# Reading substitutions in an antibody against ribosomal protein eL8

The target is large ribosomal subunit protein eL8: MTMATYIKFETTAALAEKALKALEVARTTGKIRIGVNEVTKSIERGKAKLVIMAEDVDPPEIMIHIPILCNEKKIPYVYVKTKDELGKTAGLKVSTSSIAISDEGKAKKQIEEIQKDLEKIGK

The starting antibody Fv, numbered sequentially along each chain: VH: QVQLVQSGAEVKKPGSSVKVSCKASGGTFKFPTTHWVRQAPGQGLEWMGEIFMYFGITEYNQRFKGRVTITADESTSTAYMELSSLRSEDTAVYYCARSTSSGWTVWFYIWGQGTLVTVSS VL: DIVMTQTPLSLSVTPGQPASISCRSSQSLQDSNGSTFLHWYLQKPGQSPQLLIYEASKRASGVPDRFSGSGSGTDFTLKISRVEAEDVGVYYCMQSLEVPYTFGQGTKLEIK

The predicted pose of the binder on its target:
């Protein structure tokens, strides 16, 4: 865990899958923000409902503020293994380091379930 | 306790530029956002833009489209606002303000003293 | 842009009497989580604005409890239960739901 200081906890495969499914629903029925700058703006403005980060971001320093801001804003966040999988789920032909769901669309219940799962592990 | 101290008043000619500084002292918030708000004489408040100080991420009111540039020097806790192609209607007091990362929404918990910029021929 | 409309624009109050200022937005200022993106500032004569109320109803540090905020959706109210001489100035509401952040026109409070 010392190599990538922005990774604050282990996300189980089950929780990551829930997050990616919620992302897919929000992409088509709501609104998502893609990349570090747009994610940061969404968090700062209190618009982000769920933040999803890839664990393989290089350089990791571009990500260090995101979990800190999420904790301060009480915004739930989770990790997925790769930028490629995150980008693919967002409907991109390229990888992405992070995504914020800013309008849940039809994913509201799914995001609420993720929040409850995070609370169970103290997050 | 955070304090915001702005640079002094300026008199400018139309077509020129002005750069106003805003230096923060004190405070313990890690990721401040500095905002710029102006007030023409006898008028209300108009938000111009913001900068997330740590990474230099900016957002601008499109009303100023390309005329405003907001920058920061995090090592000195100083934000700058530059307004170019000045017009007489840009005569105003320019305030900096800060929002905190610890709230759910954005509000300006502290404001600088204001900088009067007068644009006249 | 979200339009913020304040009423009244000017208010003259006898010391010790209540005051009430209304702020109306062109769209709801609440998100799906119930967060409220409406804030109030006071600009005393010759001074910078200062925060009074954030998130519609929460008093900023050091603000007397005679100030209270309420409202939801598109309609918000700032109340002063007993106006004092130090309360003179211009009161502004502000929305922070969408960029650009926008302010009401201001309500000037004077003592009779």
């Amino acid at each position: 865990m010392t190599m990538a200081t922005y990774i604050k906890f282990e996300t189980t495969a089950a929780l990551a899958e829930k997050a990616l499914k919620a992302l897919e629903v929000a992409r088509t029925t709501g609104k998502i923000r893609i990349g570090v700058n747009e994610v940061t703006k969404s968090i700062e403005r209190g618009k982000a409902k769920l933040v999803i980060m890839a664990e393989d971001v290089d350089p990791p320093e571009i990500m260090i503020h995101i979990p800190i801001l999420c904790n301060e804003k009480k915004i739930p966040y989770v990790y997925v293994k790769t930028k490629d999988e995150l980008g693919k789920t967002a409907g991109l032909k390229v990888s992405t380091s992070s995504i914020a769901i800013s309008d849940e669309g039809k994913a509201k219940k799914q995001i609420e379930e993720i929040q409850k799962d995070l609370e169970k592990i103290g997050k | 306790q955070v304090q915001l101290v702005q640079s002094g008043a300026e008199v400018k000619k139309p077509g020129s530029s002005v750069k106003v500084s805003c230096k923060a002292s004190g405070g313990t918030f890690k990721f401040p956002t500095t905002h710029w708000v102006r007030q023409a004489p006898g008028q209300g408040l108009e938000w111009m833009g913001e900068i997330f100080m740590y990474f230099g991420i900016t957002e601008y009111n499109q009303r100023f489209k390309g005329r405003v540039t907001i920058t920061a020097d995090e090592s000195t806790s100083t934000a700058y606002m530059e307004l170019s192609s000045l017009r007489s209607e840009d005569t105003a007091v320019y305030y900096c303000a800060r929002s905190t990362s610890s709230g759910w929404t954005v509000w300006f918990y502290i404001w600088g003293q204001g900088t009067l910029v007068t644009v006249s021929s | 842009d979200i339009v913020m409309t304040q009423t009244p624009l000017s208010l003259s109050v006898t010391p010790g009497q209540p005051a009430s200022i209304s702020c109306r937005s062109s769209q709801s200022l609440q998100d799906s989580n119930g967060s409220t993106f409406l804030h109030w500032y006071l600009q005393k004569p010759g001074q910078s604005p200062q925060l009074l109320i954030y998130e519609a109803s929460k008093r900023a540090s050091g603000v007397p409890d005679r100030f209270s905020g309420s409202g939801s959706g598109t309609d918000f109210t700032l109340k002063i239960s007993r106006v004092e001489a130090e309360d003179v100035g211009v009161y502004y509401c502000m929305q922070s739901l969408e960029v650009p952040y926008t302010f009401g026109q201001g309500t000037k409070l004077e003592i009779k």

Every structure and binding outcome here is a computed estimate, and none has been measured.

## Heavy-chain phenylalanine 55 to histidine

Heavy-chain Phe55 rests against target His65. Is a histidine variant likely to gain or lose affinity?

It is predicted to lose a great deal, so the starting design remains the running best. No reliable pose emerges to explain why, though a more polar ring may suit this contact poorly.

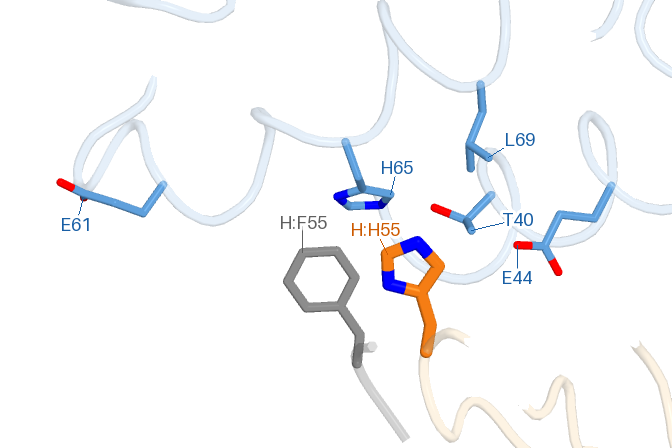
Heavy-chain phenylalanine 55 (gray) to histidine (orange), with target residues including Glu61, His65 and Leu69 in blue. Each close-up shows one of several predicted models, with close polar atoms joined by dashes; the description keeps to bonds found in a majority of the models.

## Heavy-chain tryptophan 104 to valine

Heavy-chain Trp104 lies against target Lys74. Could valine cost the antibody some of its grip?

No, the modelled grip tightens greatly, and this becomes the running best. Val104 only grazes target Gly46 and Lys73, while light-chain Glu98 gains a salt bridge to target Lys47. Removing the bulky ring may let neighboring loops settle better.

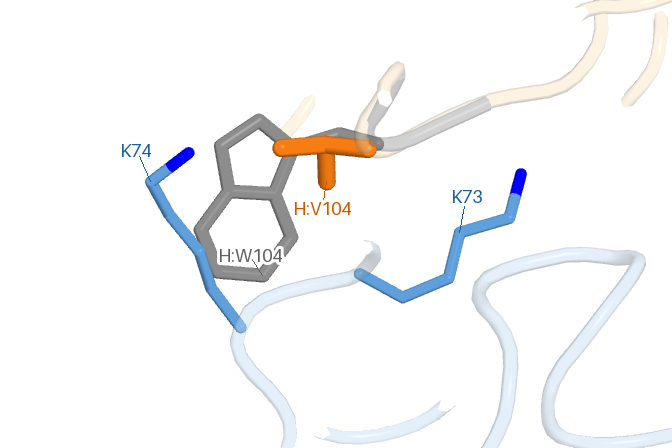
Heavy-chain tryptophan 104 to valine, with target Lys73 and Lys74.

## Heavy-chain phenylalanine 31 to serine

Heavy-chain Phe31 covers target His65, Ile68 and Leu69. So if we introduce serine, does binding go down?

Yes, predicted binding drops steeply, and Phe31 stays. Serine makes no lasting contact, and the bridge from light-chain Glu98 to target Lys47 disappears. A small polar side chain probably cannot cover this largely hydrophobic helix face.

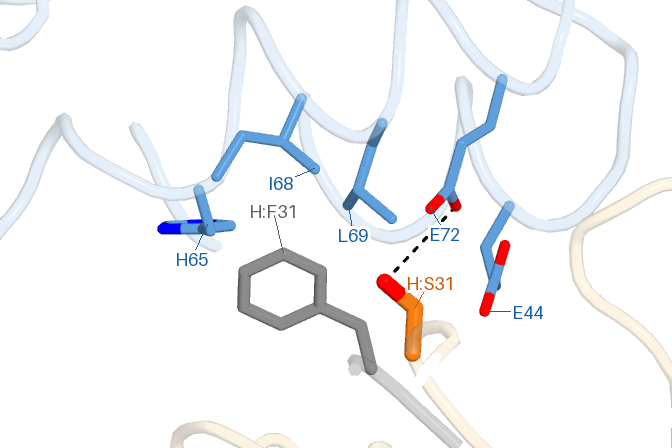
Heavy-chain phenylalanine 31 to serine, with target His65, Ile68 and Leu69.

## Light-chain serine 32 to asparagine

Light-chain Ser32 hydrogen-bonds to target Glu104 and has a backbone hydrogen bond with target Lys108. Would asparagine bind more weakly than the running best, or more strongly?

More weakly, by prediction, so serine stays. Asparagine keeps the backbone bond but loses Glu104, perhaps because its longer side chain misplaces the polar group.

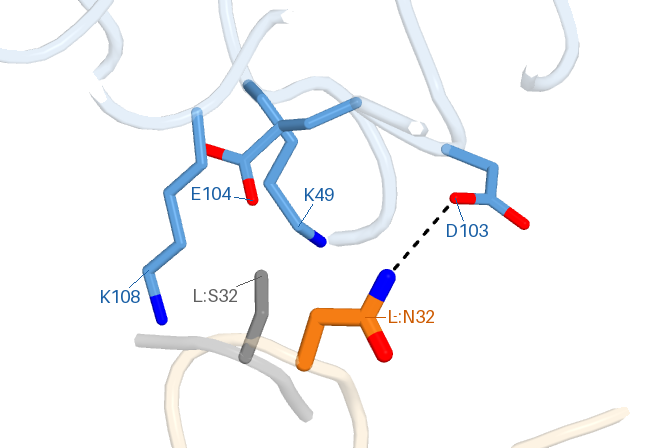
Light-chain serine 32 to asparagine, with target Glu104 and Lys108.

## Heavy-chain threonine 100 to asparagine

Heavy-chain Thr100 merely brushes target Lys73. Is it true that asparagine would leave binding unaffected?

No, computed binding rises, and the substitution is carried forward. Asn100 still only brushes Lys73, but heavy-chain Gly103 and Thr105 gain backbone hydrogen bonds to target Glu72 and Lys73, respectively. Heavy-chain Thr58 and Ser101 lose their bonds to target Lys41 and Glu72. The benefit seems indirect, perhaps through loop shape.

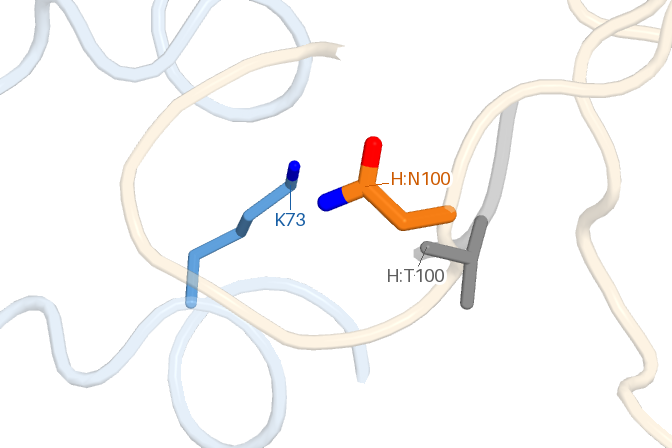
Heavy-chain threonine 100 to asparagine, with target Lys73.

## Heavy-chain valine 104 to aspartate and light-chain aspartate 31 to serine

Heavy-chain Val104 skims target Gly46 and Lys73, while light-chain Asp31 forms a salt bridge with target Lys49. Does this step, bringing in aspartate and serine respectively, gain affinity?

No, it sharply reduces predicted affinity, and neither substitution is kept. Asp104 skims only Gly46, and Ser31 hardly reaches Lys49. Heavy-chain Glu59 also loses its packing against target Arg45, and heavy-chain Gly103 its bond to Lys73. The broken salt bridge is a plausible cause, but the two effects cannot be separated.

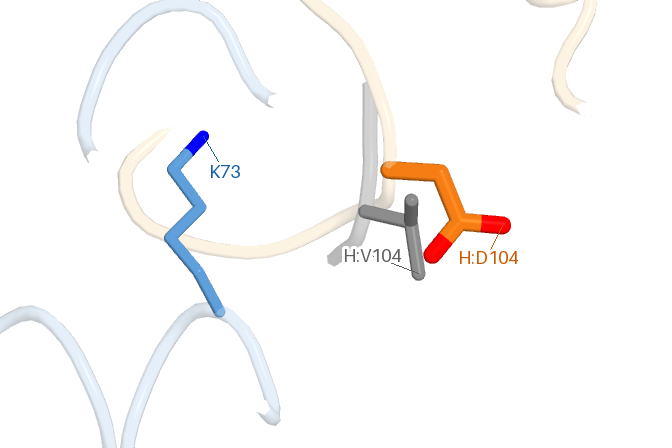
Heavy-chain valine 104 to aspartate, with target Lys73.

## Light-chain phenylalanine 37 to threonine

Light-chain Phe37 lightly touches target Arg45 and Gly46. Is threonine likely to gain or lose affinity?

A large loss is predicted, so phenylalanine stays. Thr37 has no stable contact. Hydrogen bonds appear elsewhere, to target Lys41 and Lys49, but the Lys49 salt bridge and both backbone bonds that arrived with heavy-chain Asn100 vanish. The ring may brace the surrounding loops.

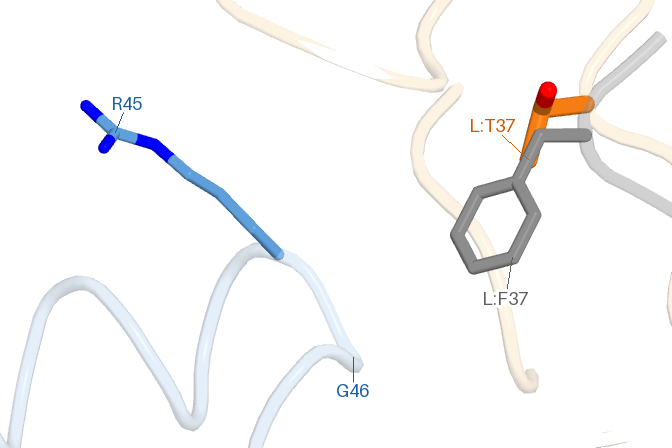
Light-chain phenylalanine 37 to threonine, with target Arg45 and Gly46.

## Heavy-chain isoleucine 57 to valine

Heavy-chain Ile57 sits against target Asn37, Thr40 and Lys41. Could valine cost some grip?

Yes, the modelled grip loosens, and isoleucine stays. Valine, one carbon smaller, retains Asn37 and Lys41 but misses Thr40, which suggests that reach matters here.

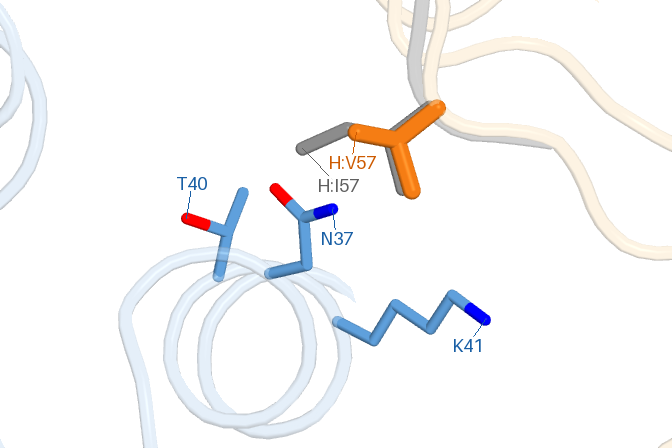
Heavy-chain isoleucine 57 to valine, with target Asn37, Thr40 and Lys41.

## Heavy-chain serine 101 to glycine

Heavy-chain Ser101 now only grazes target Glu72 and Lys73. So if we introduce glycine, does binding go down?

Yes, predicted binding falls sharply, and serine stays. Glycine grazes the same residues. Despite added contacts with target Lys41 and Lys47, heavy-chain Gly103 loses its bond to Glu72, and heavy-chain Phe52 its packing against target Glu44. Glycine may make the loop too flexible.

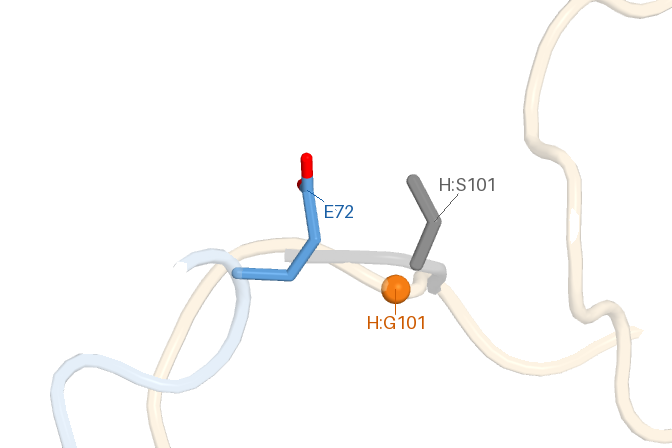
Heavy-chain serine 101 to glycine, with target Glu72.

## Heavy-chain phenylalanine 31 to leucine and glutamate 50 to aspartate

Heavy-chain Phe31 covers target His65, Ile68 and Leu69, and heavy-chain Glu50 forms a salt bridge with target Arg45. With leucine and aspartate in their places, would the variant bind more weakly than the running best, or more strongly?

More strongly, by prediction, and both are carried forward. Each keeps its predecessor's contacts, and heavy-chain Thr58 regains its backbone bond to target Lys41. The smaller side chains may fit more closely, but this step alone cannot apportion credit.

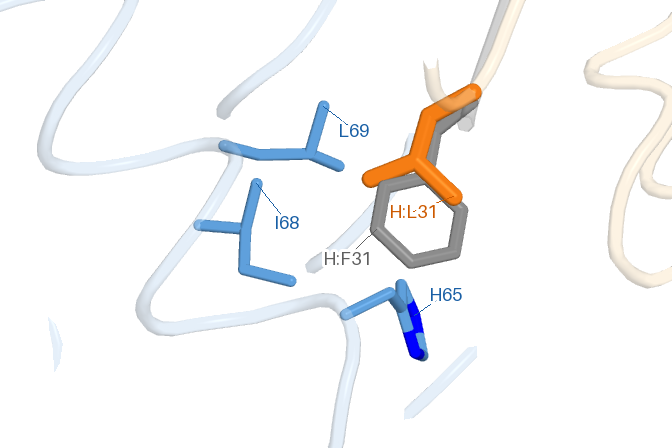
Heavy-chain phenylalanine 31 to leucine, with target His65, Ile68 and Leu69.

## Heavy-chain aspartate 50 to tyrosine

Heavy-chain Asp50 pairs with target Arg45. Is it true that tyrosine would leave binding unaffected?

No, computed binding drops greatly, and aspartate stays. There is no dependable pose to inspect, but a bulky neutral ring cannot form the salt bridge and may crowd the site.

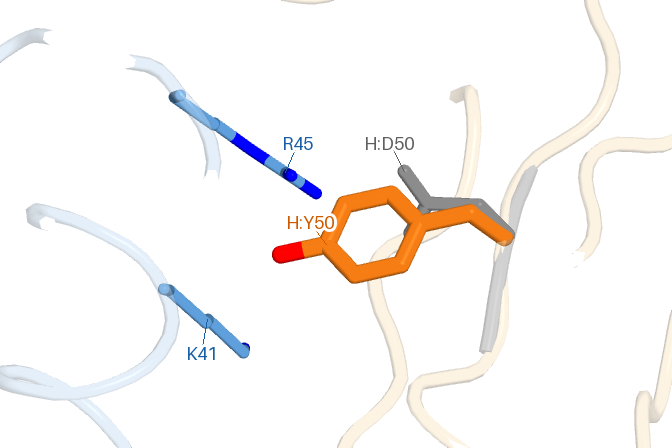
Heavy-chain aspartate 50 to tyrosine, laid onto the earlier design's pose, with target Lys41 and Arg45.

## Heavy-chain phenylalanine 52 to isoleucine

Heavy-chain Phe52 spans target Thr40, Glu44, His65 and Leu69. Is isoleucine a gain-of-affinity substitution?

No, it reduces predicted affinity, so phenylalanine stays. Ile52 keeps only Glu44, and heavy-chain Leu31, Phe55 and Thr58 lose contacts with target Ile68, Ile62 and Lys41, respectively. The broad ring probably bridges two helices and supports its neighbors.

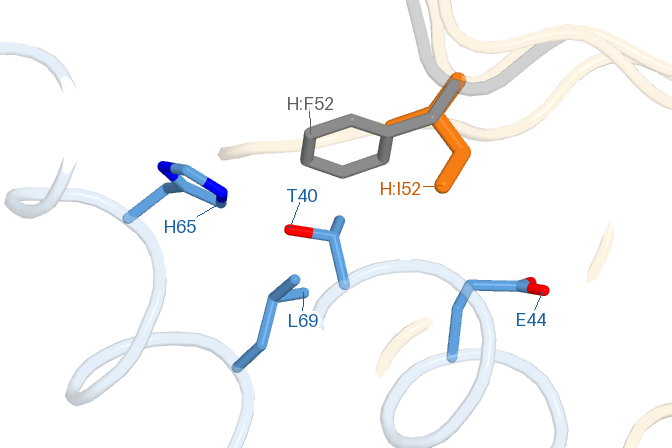
Heavy-chain phenylalanine 52 to isoleucine, with target Thr40, Glu44, His65 and Leu69.

## Heavy-chain aspartate 50 to glutamate

Heavy-chain Asp50 offers target Arg45 a negative charge. Is restoring glutamate likely to gain or lose affinity?

The predicted loss is large, and aspartate stays. The salt bridge survives, so the contacts do not explain the result; perhaps the shorter acid fits with less strain. This reversal suggests that aspartate, rather than heavy-chain Leu31, drove their joint improvement.

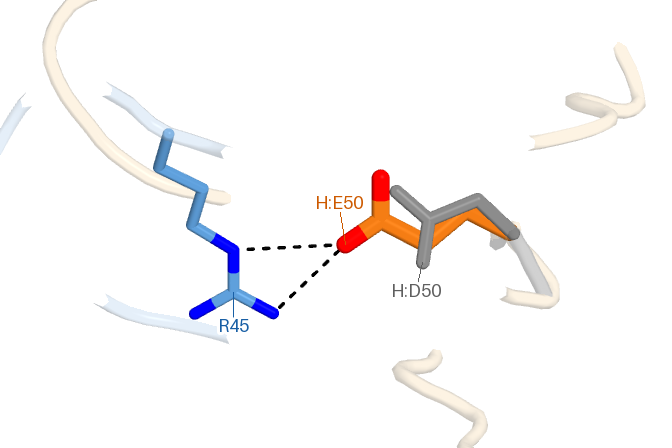
Heavy-chain aspartate 50 to glutamate, with target Arg45.

## Light-chain serine 32 to glycine

Light-chain Ser32 still bonds with target Glu104 and Lys108. Could glycine cost some grip?

Yes, the modelled grip loosens, and serine stays. Glycine loses both hydrogen bonds and only brushes Lys108. As with asparagine, the likely problem is the loss of a well-placed hydroxyl.

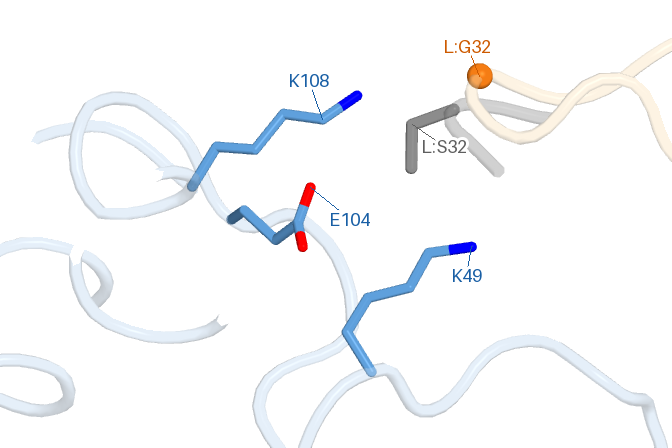
Light-chain serine 32 to glycine, with target Lys49, Glu104 and Lys108.

## What eL8 wants from a binder

The overall best carries four heavy-chain substitutions: phenylalanine 31 to leucine, glutamate 50 to aspartate, threonine 100 to asparagine and tryptophan 104 to valine. It has a confidently modelled interface and is predicted to bind far better than the start.

Its sequence: VH: QVQLVQSGAEVKKPGSSVKVSCKASGGTFKLPTTHWVRQAPGQGLEWMGDIFMYFGITEYNQRFKGRVTITADESTSTAYMELSSLRSEDTAVYYCARSNSSGVTVWFYIWGQGTLVTVSS VL: DIVMTQTPLSLSVTPGQPASISCRSSQSLQDSNGSTFLHWYLQKPGQSPQLLIYEASKRASGVPDRFSGSGSGTDFTLKISRVEAEDVGVYYCMQSLEVPYTFGQGTKLEIK

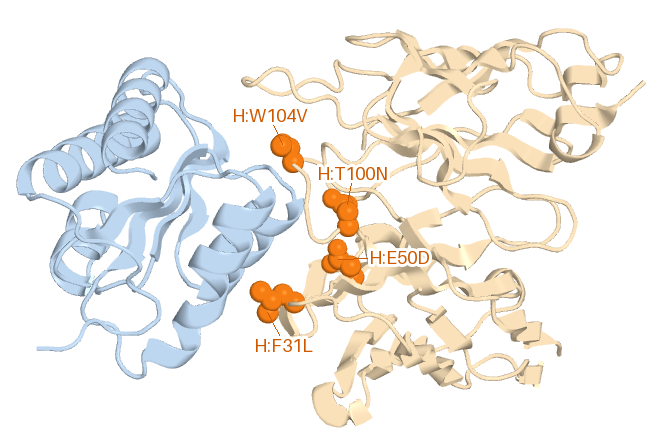
The final complex, with the target pale blue, the antibody pale orange and side chains that differ from the start as orange spheres.

The predictions favor hydrophobic cover on the target's helices: leucine or phenylalanine at heavy-chain 31, phenylalanine at 52 and 55, and isoleucine at 57. They also favor acids facing the target's basic residues. Heavy-chain Asp50 and Glu59 pair with target Arg45 and Lys41, and light-chain Asp31 and Glu98 with target Lys49 and Lys47. Light-chain Ser32 supplies a small hydrogen-bonding partner for target Glu104.

Where direct contact is light, the predictions prefer heavy-chain Asn100, Ser101 and Val104 and light-chain Phe37, probably for positioning loop backbone against target Glu72 and Lys73.

They disfavor polar replacements for the phenylalanines tested, smaller side chains at heavy-chain 52 or 57, glutamate or tyrosine at heavy-chain 50, tryptophan at heavy-chain 104, and glycine at heavy-chain 101 or light-chain 32.